A helical surface on which aromatic side chains lie among charged ones poses a chemical problem: a binder must cover the nonpolar groups without stripping water from charges it cannot partner. The target here, a phage-associated protein, presents such a surface to an antibody Fv.

Target sequence: MNYIHFFSVELPDFMARNNQVAQTLGFGSERYWFWTVDAIAEICKKYHDDELVVKQFGLLFEWLEKQAEGVAQ

Starting Fv: VH: EVQLVQSGAEVKKPGASVKVSCKASGYTFTDYAIHWVRQAPGQGLEWIGYILPLLDKATYARKFQGRVTMTADTSTSTVYMELSSLRSEDTAVYYCARGPYRPADGLAYWGQGTLVTVSS VL: DVQVTQSPSSLSASVGDRVTITCRSSQSLQDLIGINSLSWYLHKPGKAPQLLIYEASNRASGVPDRFSGSGSGTDFTLTISSLQPEDFATYYCQQSVRLRLTFGQGTKVEIK

Predicted starting complex, target first:
């Protein structure tokens, strides 16, 4: 397992794609969340559901949910 | 074929807890959310919350926050919903349903329902 | 939380009638690309709910053409063009904005 690659390449690439999708579909929209969950699932499978990878995305997903609620206010 | 099979009916006293299981088959378990919805006698459908089995992360409706816990066991493709501090108004049929991860799916796949009766 | 309210709460109709049920949301359900996160369900006692319509207007797999959904933003309608014996049930709208769901209070369609 290469955690340096995950944090230095995989996670930044996910965030860049997530930002682009948020601009296209609208941050917090139903289709944005569908894309976001699919992308997370793909990466977790790539890393064989590694505990650190899964927990990192769990924290990130929770943070994204909170940001979407705050923006809608 | 997508199937959600729930545990059997429960009879509980006020103040107790109940844990209902929902075993999924026919799809990749970690690719979808599982929602829990209930219907009390003479009432409408009420959303309780969902769990993302991939992340073992749950979000609960505000009414149930603090009394409900959802967990997932990916090795058995099973989710659990535990409701504590039961009251008579918690008497209902409880359903699990596969969540809308994709627009076309909606809540199209439901378990058979589990009757939970809370009586003294 | 986003609230959805149905009208009417019940109605009586005969086989062959056109039935219209409305759903109003406390905030817009439409996203930036025009998709509305609203679903319609049919529910009969002793059975699991059945998905009829998703994204306001798309029929779920296996749902007959007599069911149609319309509307956008805050105002949505389910129409049954010619009521059949199996359509006597309670109907629910449901919003799914931000992965949190809220059901309407239900509309019971009864035989006249």

All structures, and every judgment that a mutation strengthens, weakens or preserves binding, come from computation rather than measurement. Antibody residues are prefixed HC (heavy chain) or LC (light chain) and numbered sequentially along each chain; unprefixed residues belong to the target. Each mutant derives from the best design so far, called the parent.

The first mutant is HC Y50W + HC L55E + LC S37E. In the parent, HC Y50 hydrogen-bonds to E65, HC L55 lies against F57, G58 and F61, and LC S37 hydrogen-bonds to E30. The mutant shows greatly reduced predicted binding. It cannot be placed reliably on the target, but carboxylates facing an aromatic patch and an acidic side chain are both plausible liabilities.

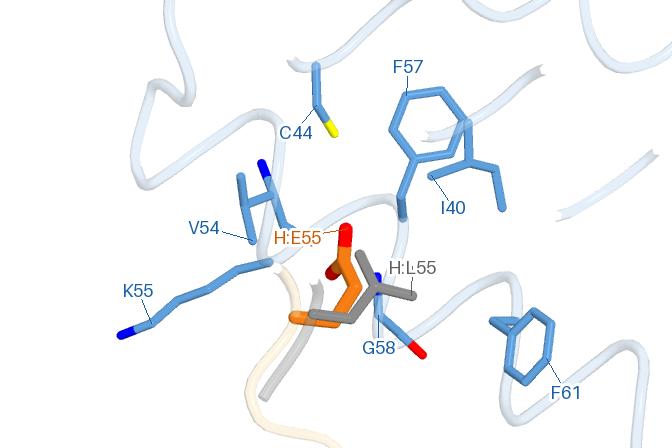
HC L55E overlaid on the parent's pose near F57, G58 and F61, with the old side chain gray, the new orange and target residues blue. Here and below, any dashes link polar atoms that lie close in one sampled model; only those that persist from model to model count as bonds in the text.

HC D31A removes a CDR-H1 aspartate that forms a salt bridge with K45. Introduced into the parent, it produces a large loss in computed binding. No dependable pose emerges, so the charge pair may help to orient the starting antibody.

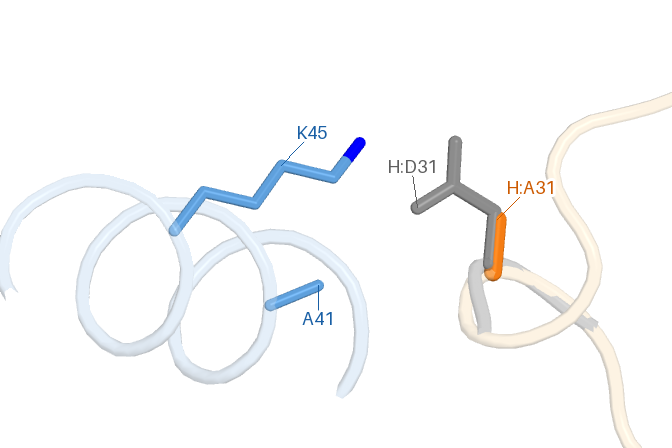
HC D31A overlaid on the parent's pose, beside A41 and K45.

LC D31L replaces a CDR-L1 aspartate resting against S29. Following this mutation, the complex is predicted to be much less stable. Its geometry is uncertain, and the modest original contact does not explain so large an effect.

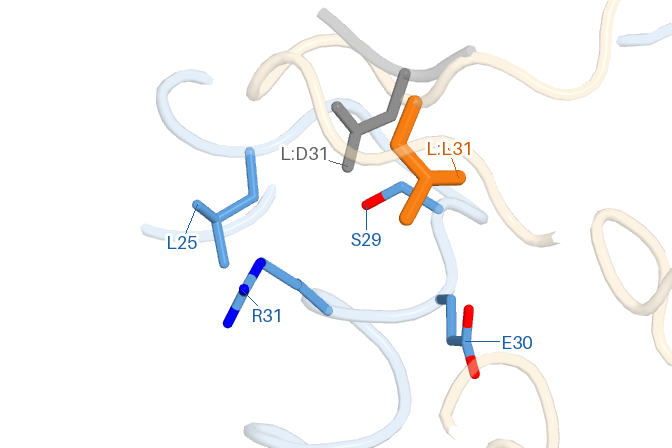
LC D31L overlaid on the parent's pose, near S29, E30 and R31.

HC L55F + HC R102Y + LC R98K alters, respectively, the leucine on the F57/F61 patch, a salt bridge to D38 and a contact with A72. This form is expected to perform worse than the parent. Its new contacts are unresolved, and the loss cannot be assigned to any one mutation.

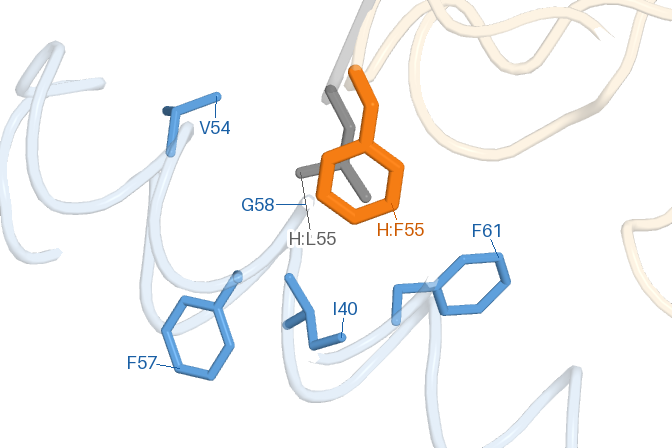
HC L55F with I40, F57, G58 and F61.

HC L55F alone enlarges the same CDR-H2 residue facing F57, G58 and F61. Its modelled binding is far weaker than the parent's. Although no trustworthy pose is available, the failure of both phenylalanine and the glutamate-containing mutant suggests that the patch suits a moderately sized aliphatic side chain.

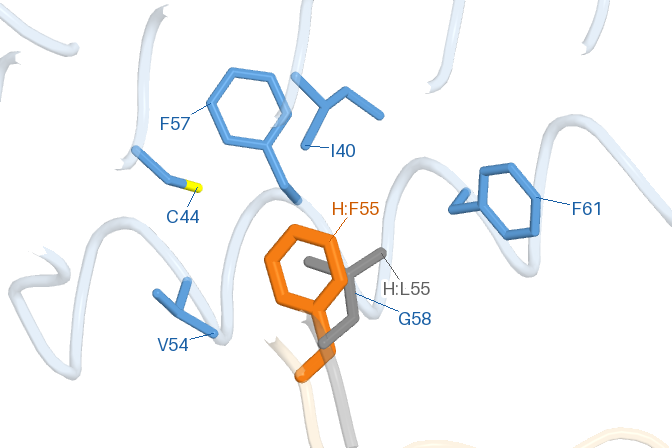
HC L55F overlaid on the parent's pose, among I40, C44, F57 and F61.

LC R98L replaces the CDR-L3 arginine that touches A72. The mutant shows improved predicted binding and becomes the parent. The leucine settles against G28 and A68, and its backbone hydrogen-bonds to that of G28. A shorter, uncharged side chain probably lets the loop approach these small residues more closely.

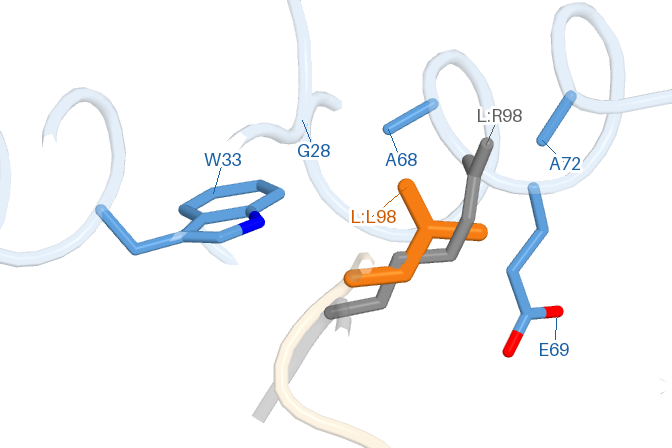
LC R98L with G28, A68 and A72.

HC K57Y + HC P103I + LC L32N changes three loops. HC K57 contacts F61 and E62 and pairs with E65, HC P103 meets R31 and F34, and LC L32 lies along T24, L25 and G26. Together the mutations produce a gain in computed binding, and all are carried forward.

HC Y57 keeps the lysine's neighbors and hydrogen-bonds to E65, while HC I103 only grazes F34 in this model. LC N32 hydrogen-bonds to the Q23 backbone and makes a main-chain hydrogen bond with L25. Elsewhere, HC R62 replaces LC R100 as the salt-bridge partner of E69. Satisfying exposed backbone at a helix end may contribute, although no mutation is tested separately.

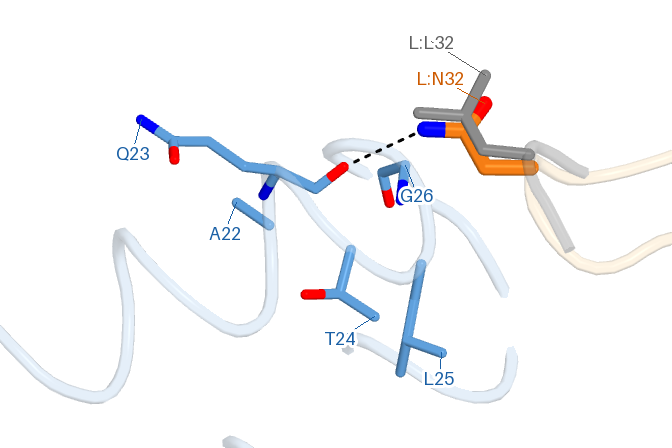
LC L32N beside Q23, T24, L25 and G26.

HC A104T modifies a CDR-H3 alanine that sits against F34. The resulting complex is predicted to be about equally stable, and the parent is retained. The threonine merely brushes E30; HC L52 gains contact with V37 while LC S37 loses its packing against E30, changes that may offset one another.

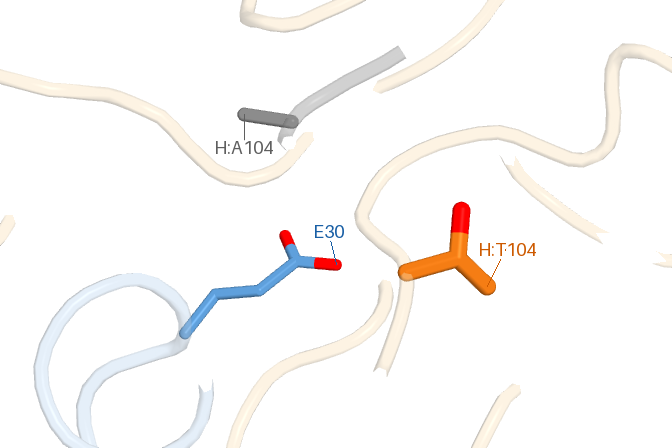
HC A104T near E30, with the parent overlaid on the mutant's pose.

HC D105N changes the adjacent aspartate, which has no persistent target contact. This form is expected to perform better than the parent, and replaces it. The asparagine contacts and hydrogen-bonds to E30, and HC L52 reaches V37. The likely reason is that an amide of nearly the same size can donate a hydrogen bond where a carboxylate would be repelled.

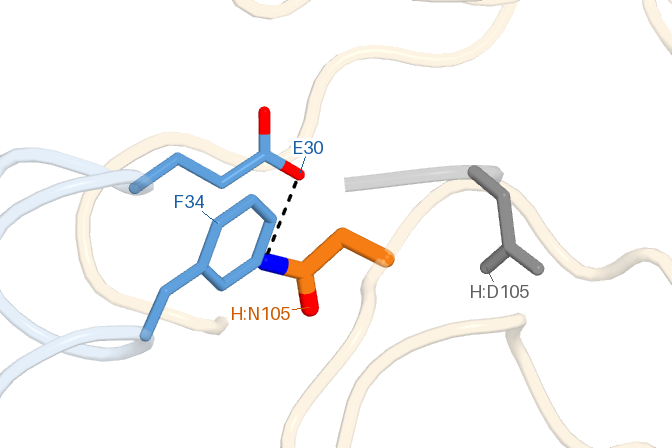
HC D105N near E30 and F34, with the parent overlaid on the mutant's pose.

HC I103T + HC N105I + LC N32G replaces an isoleucine that now covers W33, F34 and V37, the asparagine bonded to E30, and the asparagine bonded to Q23 and L25. Modelled binding is far weaker than the parent's. HC T103 and LC G32 scarcely reach the target, HC I105 touches E30 without a hydrogen bond, and HC R102 leaves A41. Lost packing and lost hydrogen bonds could each be responsible.

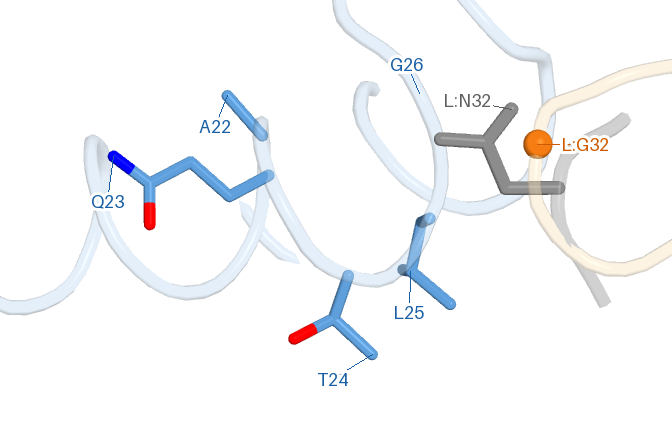
LC N32G beside Q23, T24, L25 and G26.

HC Y50F removes the hydroxyl from a tyrosine that, in this parent, only skims F61. The mutant shows reduced predicted binding. The phenylalanine makes no lasting contact, and HC I103 loses W33, suggesting that the hydroxyl supports the interface indirectly.

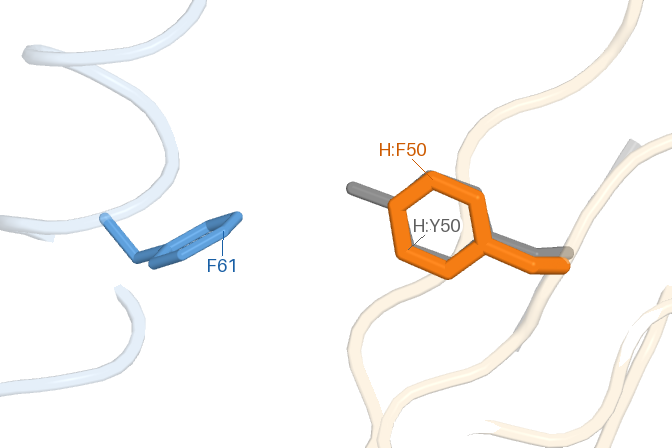
HC Y50F beside F61.

LC N32L + LC S37D + LC L99G affects, respectively, the hydrogen bonds to Q23 and L25, a hydrogen bond to E30, and packing against W33. In the parent, this combination produces a large loss in computed binding. The restored leucine lies along T24 to G26 without hydrogen bonds, the aspartate puts negative charge beside E30, and the glycine hardly meets W33. CDR-H3 also loses contacts with A41, W33 and E30. Repulsion and poorer packing probably combine, in unknown proportions.

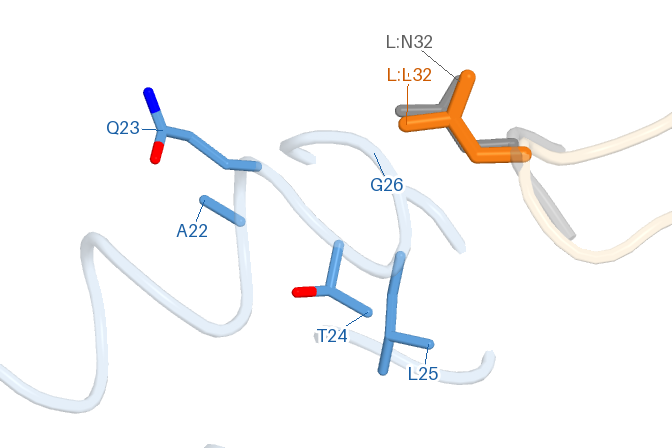
LC N32L beside Q23, T24, L25 and G26.

HC Y50R puts a positive charge in place of the tyrosine at the margin of F61. Following this mutation, the complex is predicted to be less stable. The arginine forms a salt bridge with E65, which LC L99 now also touches, but HC Y101 loses F34 and HC R102 loses V37 and A41. As with phenylalanine, replacing the tyrosine appears to disturb CDR-H3 packing.

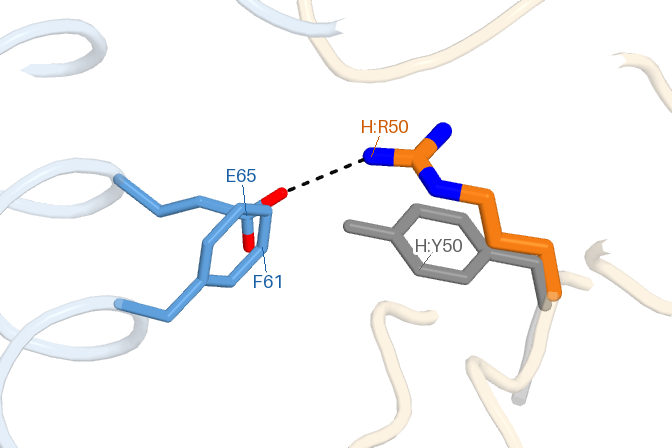
HC Y50R with F61 and E65.

LC S96R replaces a CDR-L3 serine that hydrogen-bonds to E30. This form is expected to perform worse than the parent. Despite its complementary charge, the arginine touches E30 without forming a salt bridge. LC L99 gains F61, but the bond from LC L98 to G28 disappears, as do contacts of HC L52 with V37 and LC I35 with R31. The position probably lacks room for a long side chain.

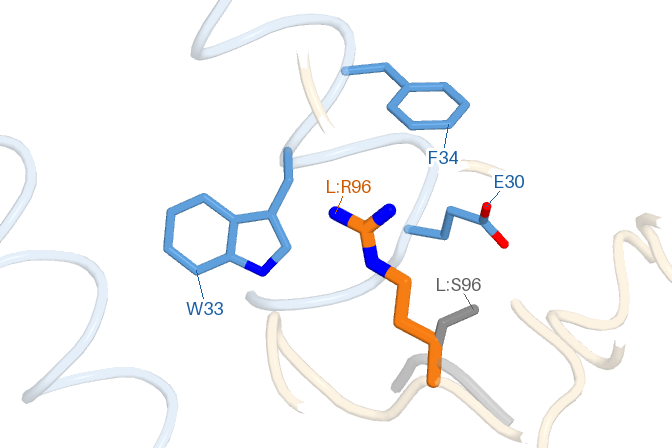
LC S96R among E30, W33 and F34.

LC S96M exchanges the same hydrogen-bond partner of E30 for a flexible, nonpolar residue. Its modelled binding is weaker than the parent's. The methionine lies against E30 and F34, and contacts with C44 and E69 appear elsewhere, but the G28 bond and the contact of HC L52 with V37 are again lost. Both replacements suggest that a small hydroxyl suits this position better than added bulk.

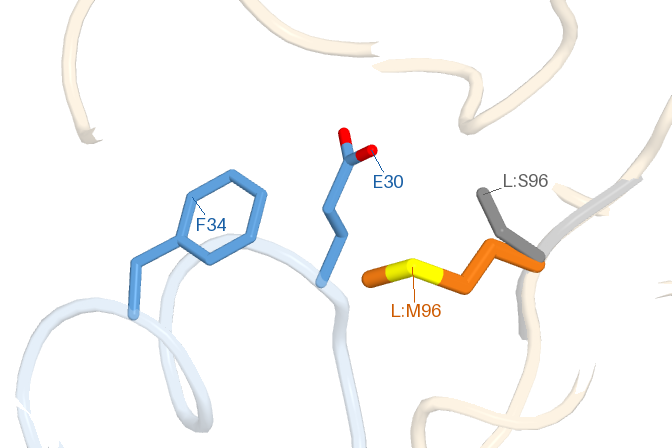
LC S96M beside E30 and F34.

The best design is HC K57Y + HC P103I + HC D105N + LC L32N + LC R98L. It has a confidently modelled interface and is predicted to bind far better than the starting Fv.

Final Fv: VH: EVQLVQSGAEVKKPGASVKVSCKASGYTFTDYAIHWVRQAPGQGLEWIGYILPLLDYATYARKFQGRVTMTADTSTSTVYMELSSLRSEDTAVYYCARGPYRIANGLAYWGQGTLVTVSS VL: DVQVTQSPSSLSASVGDRVTITCRSSQSLQDNIGINSLSWYLHKPGKAPQLLIYEASNRASGVPDRFSGSGSGTDFTLTISSLQPEDFATYYCQQSVLLRLTFGQGTKVEIK

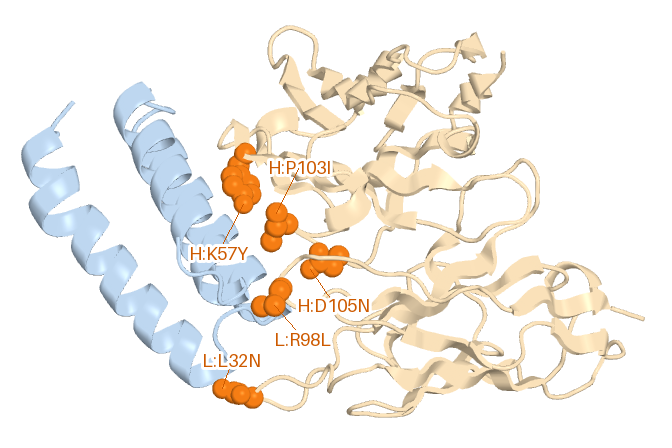
The final complex, with the target pale blue, the antibody pale orange and the mutated side chains as orange spheres.

For this target, the predictions favor fitted nonpolar contacts bordered by specific polar ones. Leucine at HC 55 covers I40, F57, G58 and F61, while HC Y101, HC I103 and LC L99 cover the surface formed by W33, F34 and V37. HC Y57 combines packing against F61 with a hydrogen bond to E65, and HC R102 and LC E55 pair with D38 and R31. Around E30, the preference is for compact, neutral hydrogen-bond donors: serines at LC 37 and LC 96 and asparagine at HC 105. The target backbone from Q23 to G28 is engaged by asparagine at LC 32 and leucine at LC 98.

The predictions also favor keeping HC Y50, HC D31 and LC D31, although their direct contacts in the final model are light or absent. They disfavor added carboxylates near E30, an aromatic ring at HC 55, long side chains at LC 96, and combinations that shrink the residues covering W33 and F34.